A site rich in charged and polar side chains poses a chemical problem: its groups are well solvated, and a binder must make up for the water it displaces. The site studied here, on cytochrome c biogenesis protein CcdA, was such a surface, assembled from helices, a strand and loops that included both ends of the chain.

Target sequence: MEQKSYIVVFITAKDPEEAQKIAKSLVKKREAACVNIVPVVNSHFWWKDKLDSTEESLLIVKTKESLLPEVIKSVKKIHSYRLPEIIALPIVGGSRDYLEWIDSETI

Starting nanobody (VHH): QLQLVESGGGLVQAGGSMRLSCAASGTGTPTPMGWHRQAPGKQRELVAKITDDRTRYDDSVKGRFTISRDNTKNTVYLQMNSLKVEDTAVYYCAAWSVAGGGRWYWGQGTQVTVSS

The two are predicted to dock like this:
């Protein structure tokens, strides 16, 4: 059986509407098998030497490592931020049936 | 429940062309389908994949290989042009089918040998 590297990609979007637009695009293009959306996260960060905060949405993208460049390209075309958060974490393991399903739903 | 039979492999000189075929028999219309290859001492890698409306190629074969599909025959093809010695490998057909509860099915493989 071929060894594949699967990833979770975290993407922060400005609101749930943008998150949904991104998720639908990725799944329709077969660049992700599934995208979960956490509609509200509270983001805390330094801005101009002050601690600032805002509400955002978080996408949890399940796909394979080989598609990460395509995911990044597709997200950047849609995203309202000039510098969107797009970071990938390796899936070190999981149920075999689920991981194989990721491969069946992606190009 | 699904059987995949590859054909078309063999010996070819560098710069030549070869076409692989993979016929799926059994229940359903499998999708996606694709080709993988395994060179001696290396891990199996994806070569090309096809869904109903999209294709994807490994960077090493882009512009040289073309995957295509005949849904009426449940057959996927790999046209390999401008072959290089490094394309030498066993080529495996793979297909996803919901038959048997959703799984990938694999052929036995066909040897492609590219001589200089």
């Amino acid at each position: 059986m071929e060894q594949k590297s699967y990833i979770v990609v975290f993407i922060t979007a400005k609101d749930p509407e943008e998150a949904q637009k991104i998720a639908k695009s990725l799944v329709k293009k077969r660049e992700a098998a599934c995208v979960n959306i956490v509609p509200v996260v509270n983001s805390h960060f330094w801005w101009k030497d002050k601690l600032d905060s805002t509400e955002e949405s978080l996408l949890i993208v399940k796909t394979k490592e080989s598609l990460l460049p395509e995911v990044i390209k597709s997200v950047k075309k849609i995203h309202s931020y000039r510098l969107p958060e797009i970071i990938a974490l390796p899936i070190v393991g999981g149920s075999r049936d689920y991981l194989e399903w990721i491969d069946s739903e992606t190009i | 429940q699904l059987q995949l039979v590859e054909s078309g492999g063999g010996l070819v000189q560098a710069g030549g062309s070869m076409r692989l075929s993979c016929a799926a028999s059994g229940t359903g219309t499998p999708t996606p389908m694709g080709w993988h290859r395994q060179a001696p001492g290396k891990q199996r890698e994806l070569v090309a994949k096809i869904t109903d409306d999209r294709t994807r190629y490994d960077d090493s074969v882009k512009g040289r290989f073309t995957i295509s599909r005949d849904n009426t025959k449940n057959t996927v093809y790999l046209q390999m042009n401008s072959l290089k010695v490094e394309d030498t490998a066993v080529y495996y057909c793979a297909a996803w089918s919901v038959a048997g509860g959703g799984r990938w099915y694999w052929g036995q493989g066909t040897q492609v040998t590219v001589s200089s």

All structures and binding outcomes here were predicted by computer, not measured. Residues are numbered sequentially along each chain, not by an antibody scheme. Every mutation was made in the binder, and each variant was compared with its parent sequence, the best design up to that point.

## Arg56 to Tyr

Introducing Tyr in place of Arg56 in CDR2 was predicted to lower binding sharply. The arginine had formed a salt bridge with target Glu70, hydrogen-bonded to the backbone of Ser66, and rested against Leu67 and Ile107. The variant could not be placed reliably, but losing that charge pair was a plausible cause.

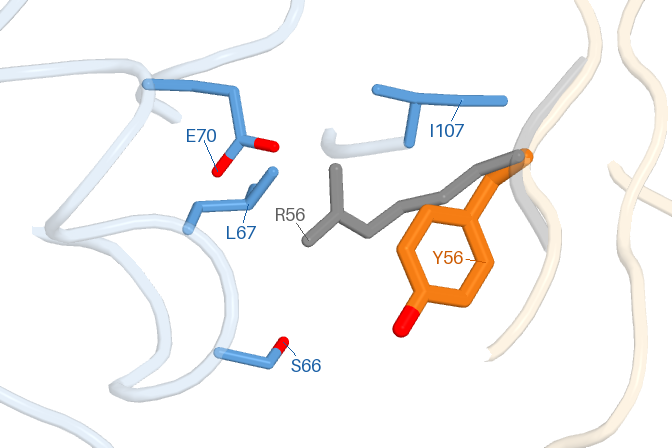
Arg56 to Tyr, overlaid on the parent's pose, with the old side chain gray, the new one orange, and target Ser66, Leu67, Glu70 and Ile107 blue. Dashes in these pictures mark polar contacts in a single prediction; only those that persist from model to model count as bonds in the text.

## Positions 54, 55 and 56

The variant combining Arg54 to Leu, Thr55 to Val and Arg56 to Gln showed greatly reduced predicted binding. It gave up both arginines, including the hydrogen bond from Arg54 to the backbone of target Lys29. No dependable complex emerged, and the loss could not be assigned to any one mutation.

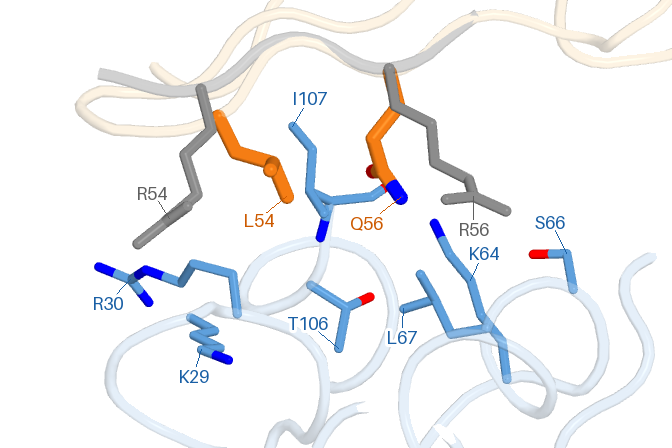
Arg56 to Gln and Arg54 to Leu, overlaid on the parent's pose near target Lys29, Arg30, Ser66 and Ile107.

## Thr55 to Asn

Modeling suggested that Thr55 to Asn loosened binding severely. The threonine had only grazed target Ile107, and the variant's placement was uncertain, so the contacts did not explain the loss.

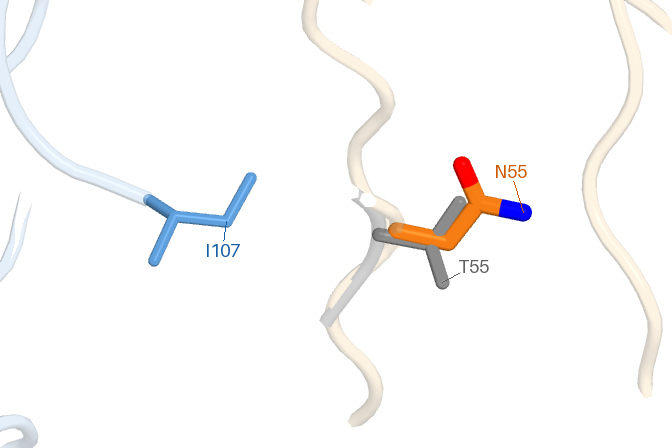
Thr55 to Asn, overlaid on the parent's pose beside target Ile107.

## Arg54 to Trp

With Arg54 changed to Trp, the nanobody was expected to bind far less readily. The arginine had lain against target Lys29 and Ile107. A rigid, bulky indole may have fitted poorly there, although no trustworthy arrangement was obtained to confirm this.

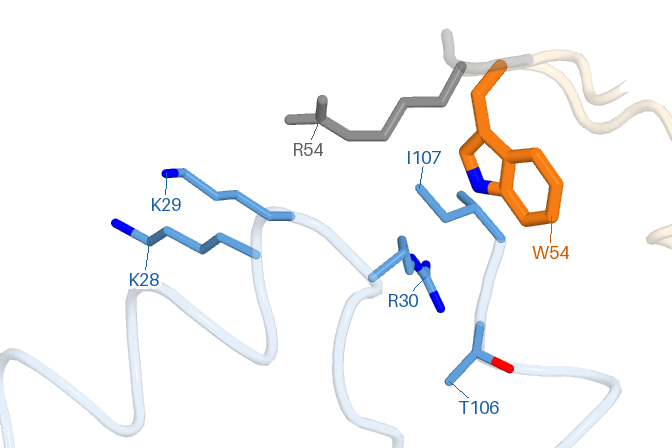
Arg54 to Trp near target Lys29, Arg30 and Ile107.

## Positions 50, 51 and 98

The model suggested that Ile50 to Val, Thr51 to Ser and Val98 to Tyr together enhanced recognition. In CDR3, Val98 had made no lasting contact, whereas Tyr98 leaned on target Trp101 and hydrogen-bonded to both Trp101 and Glu105. In CDR2, Val50 and Ser51 only brushed the target. Tyrosine's ring and hydroxyl offered the likeliest explanation, though it was never tested alone. All three mutations entered the parent sequence.

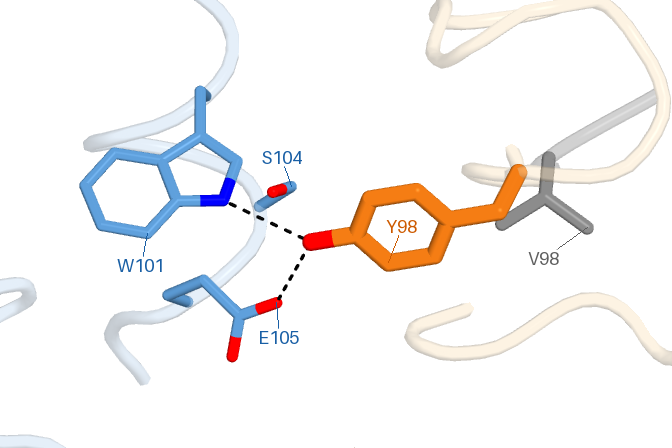
Val98 to Tyr with target Trp101, Ser104 and Glu105.

## Arg54 to Leu

The computed effect of Arg54 to Leu was improved engagement. In this parent, the arginine had touched target Lys29, Arg30 and Ile107, and leucine kept the latter two contacts. It probably helped by preserving nonpolar packing while removing a positive charge beside two basic residues. The mutation was carried forward, a reminder that one member of an unfavorable combination can help in another setting.

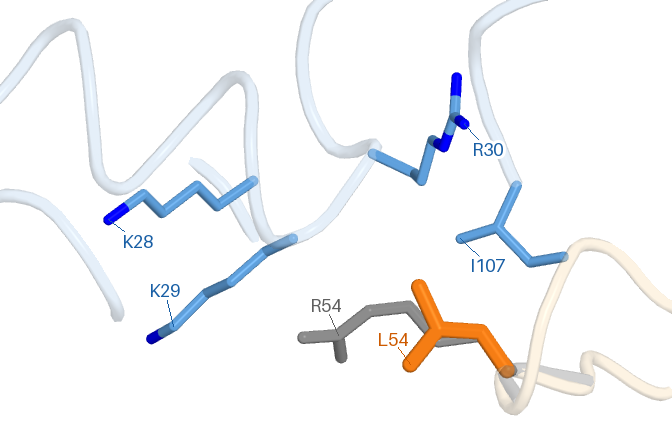
Arg54 to Leu with target Lys28, Lys29, Arg30 and Ile107.

## Arg56 to Lys

Introducing Lys in place of Arg56 was predicted to lower binding greatly. Lysine still met target Ile107 but lost the Glu70 salt bridge, the Ser66 backbone bond and the Leu67 contact. Positive charge alone was apparently no substitute for arginine's reach and multiple hydrogen-bond donors.

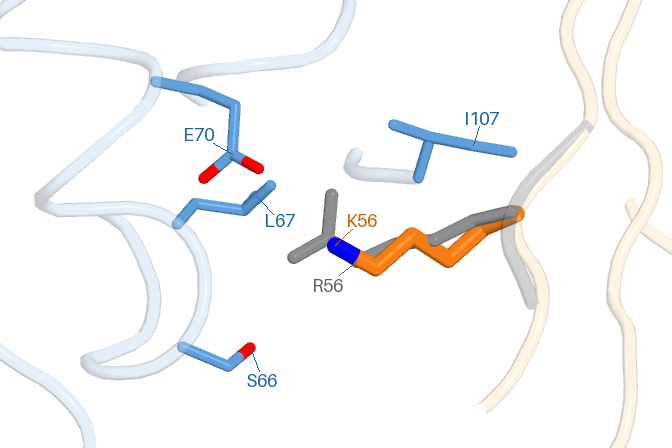
Arg56 to Lys with target Ser66, Leu67, Glu70 and Ile107.

## Ser51 to Ile

The Ser51 to Ile variant showed improved predicted binding. Serine had scarcely reached target Arg30 and Ile107, while isoleucine settled against both. The larger hydrocarbon probably buried more surface, since even arginine offers a nonpolar stem. Ile51 joined the parent sequence.

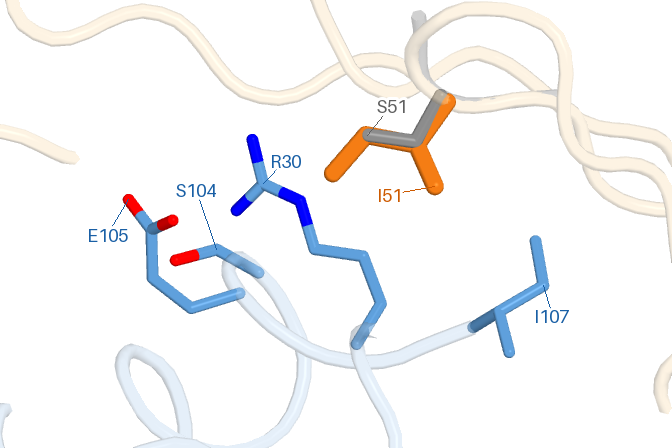
Ser51 to Ile with target Arg30, Ser104, Glu105 and Ile107.

## Lys49 to Arg

Modeling suggested that Lys49 to Arg loosened binding drastically. Despite lying near target Lys64, this CDR2 lysine had paired with Asp103, hydrogen-bonded to the backbones of Asp103 and Thr106, and contacted Ile107. The variant had no reliable placement. Perhaps a broad guanidinium could not fit where the compact ammonium group had sat.

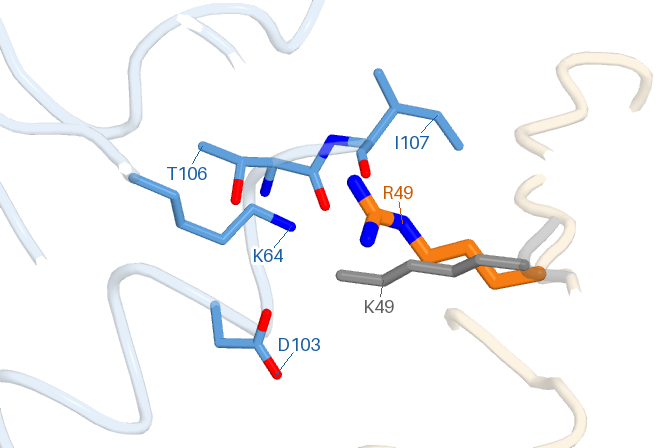
Lys49 to Arg, overlaid on the parent's pose with target Lys64, Asp103, Thr106 and Ile107.

## Trp104 to Tyr

With Trp104 changed to Tyr in CDR3, the nanobody was expected to bind about as before. Tyrosine lost the packing and backbone hydrogen bond at target Glu100, but stayed against Asp103 and Ser104 and gained a hydrogen bond to Asp103. Elsewhere, binder Ile51 reached target Glu105, while binder Arg56 left target Leu67. These exchanges seemed to balance, and the parent kept Trp104.

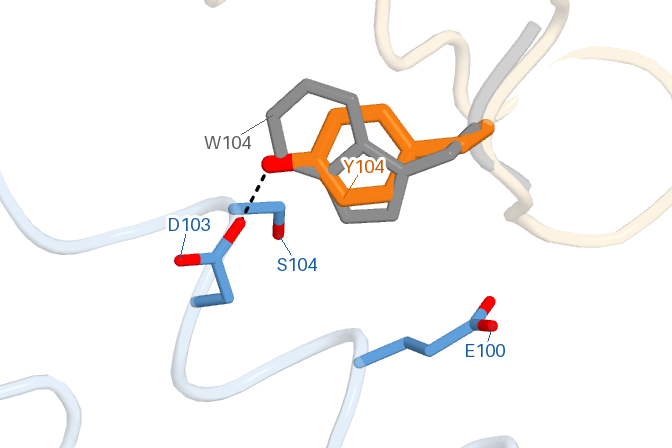
Trp104 to Tyr with target Glu100, Asp103 and Ser104.

## Positions 32, 51 and 104

The model suggested that Pro32 to Phe, Ile51 to Thr and Trp104 to Thr strongly hindered recognition. Together they altered a packing residue in every CDR, including the CDR1 proline that had rested on target Ser104. Their effects could not be separated, and no credible complex was found.

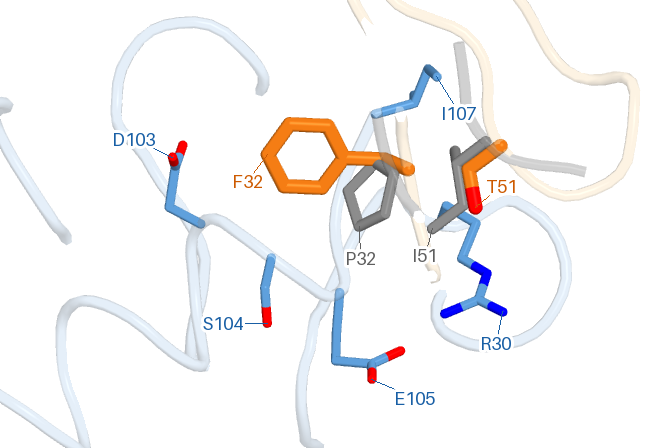
Ile51 to Thr and Pro32 to Phe near target Arg30, Ser104 and Ile107.

## Positions 32, 50 and 51

Pro32 to Thr, Val50 to Ile and Ile51 to Leu left computed engagement comparable to the parent's. Thr32 replaced packing on target Ser104 with a hydrogen bond to its backbone. Leu51 kept target Arg30 but traded Ile107 for Glu105 and Thr106. Binder position 50 remained marginal, and binder Arg44 lost contact with target Glu2. The parent sequence was retained.

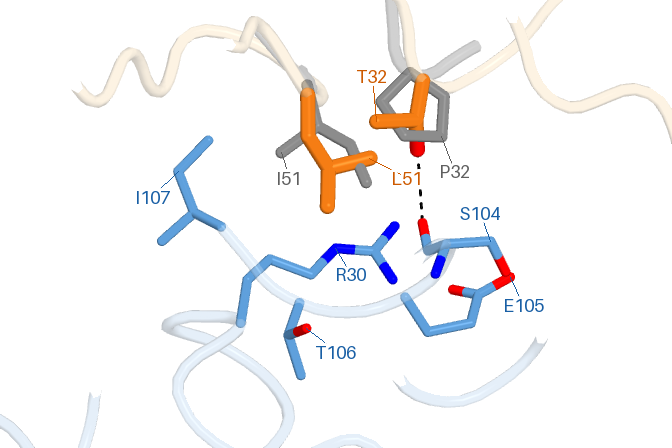
Ile51 to Leu and Pro32 to Thr with target Arg30, Ser104, Glu105, Thr106 and Ile107.

## Positions 32, 52 and 104

Introducing Pro32 to Phe, Asp52 to Arg and Trp104 to Ile was predicted to lower binding steeply. Asp52 had formed a salt bridge with target Arg30, so reversing its charge may have caused repulsion. The binding geometry was unresolved, however, and either accompanying mutation could have been responsible.

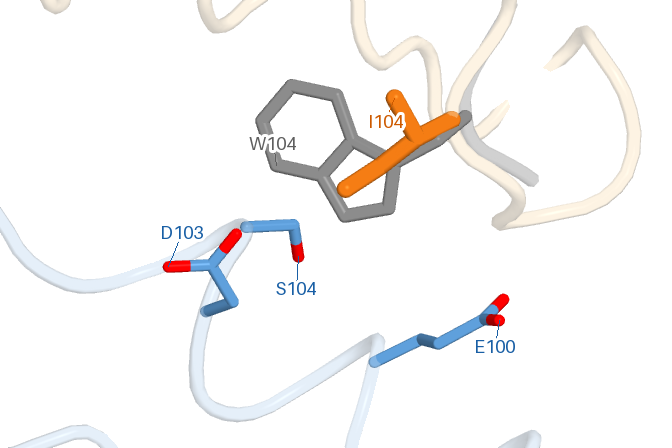
Trp104 to Ile, overlaid on the parent's pose with target Glu100, Asp103 and Ser104.

## Leu54 to Val

The Leu54 to Val variant showed reduced predicted binding. Valine maintained contact with target Ile107 but not Arg30, suggesting that it was too short to span the pair.

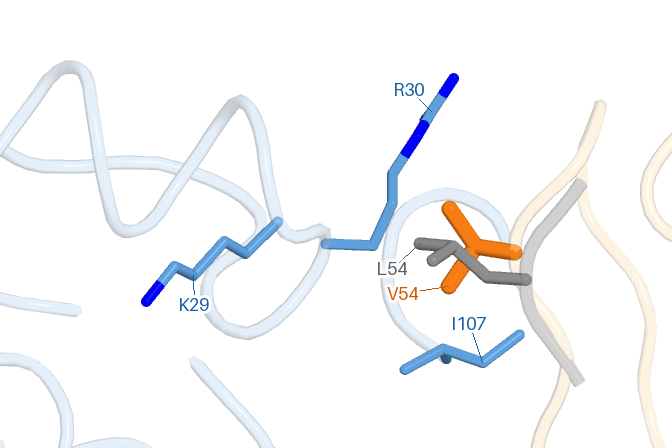
Leu54 to Val with target Lys29, Arg30 and Ile107.

## Pro32 to Phe

The modeled complex suggested that Pro32 to Phe alone loosened binding greatly. Phenylalanine only skimmed target Ser104. Although binder Leu54 gained contact with target Lys29, framework His36 and Arg44 stopped packing against target Glu2, and Arg56 lost its bond to target Ser66. Such scattered changes hinted that the large ring shifted the whole nanobody.

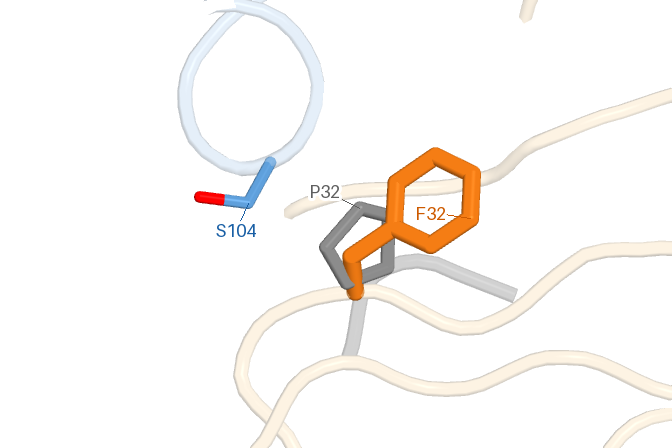
Pro32 to Phe beside target Ser104.

## Trp104 to Ile

With Trp104 changed to Ile, the nanobody was expected to bind far less readily. Isoleucine held none of tryptophan's contacts with target Glu100, Asp103 and Ser104. Binder His36 and Arg44 also released target Glu2, though Ile51 gained target Glu105. Because tyrosine had been tolerated, this position probably needed an aromatic ring's reach and flat face.

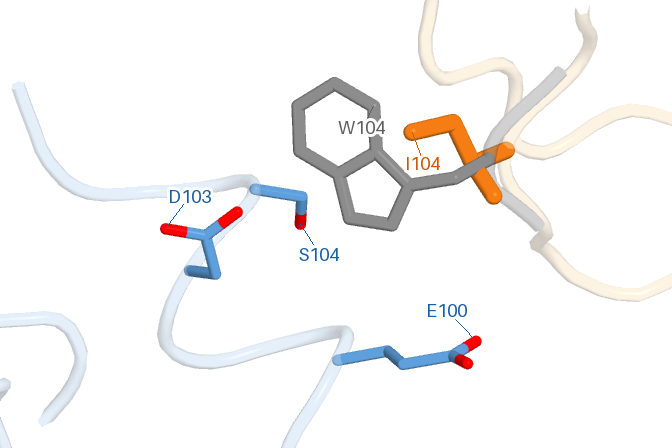
Trp104 to Ile with target Glu100, Asp103 and Ser104.

## What the predictions favored

The best design carried Ile50 to Val, Thr51 to Ile (by way of Ser), Arg54 to Leu and Val98 to Tyr. Its predicted binding was far better than that of the starting nanobody, and its interface was modeled with moderate confidence.

Final sequence: QLQLVESGGGLVQAGGSMRLSCAASGTGTPTPMGWHRQAPGKQRELVAKVIDDLTRYDDSVKGRFTISRDNTKNTVYLQMNSLKVEDTAVYYCAAWSYAGGGRWYWGQGTQVTVSS

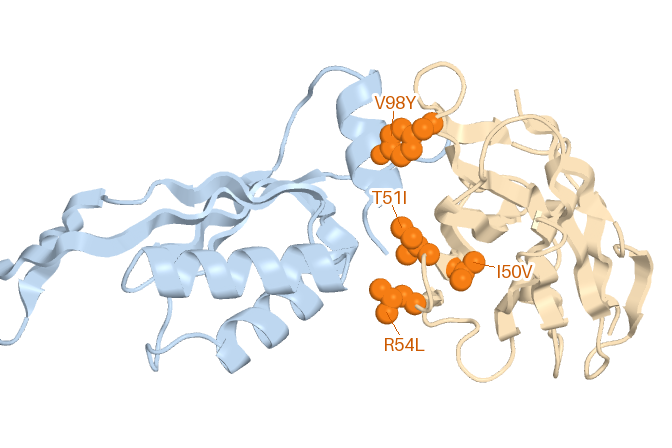
The final complex, with the target pale blue, the binder pale orange, and side chains differing from the start as orange spheres.

The predictions favored two specific charged anchors on the binder: Lys49 for target Asp103 and the nearby backbone, and Arg56 for target Glu70 and Ser66. Around target Arg30 and Ile107, they favored aliphatic side chains with enough reach, Ile (or possibly Leu) at 51 and Leu at 54, alongside the salt bridge from binder Asp52. Binder Trp96, Tyr98 and either Trp or Tyr at 104 covered the target helix from Glu100 to Glu105, while framework His36, Arg44 and Leu46 held target Glu2.

The same predictions argued against swapping lysine and arginine at either anchor, placing a large ring at binder position 32 or 54, shortening Leu54, replacing Thr55 with Asn, or giving up the aromatic side chain at 104.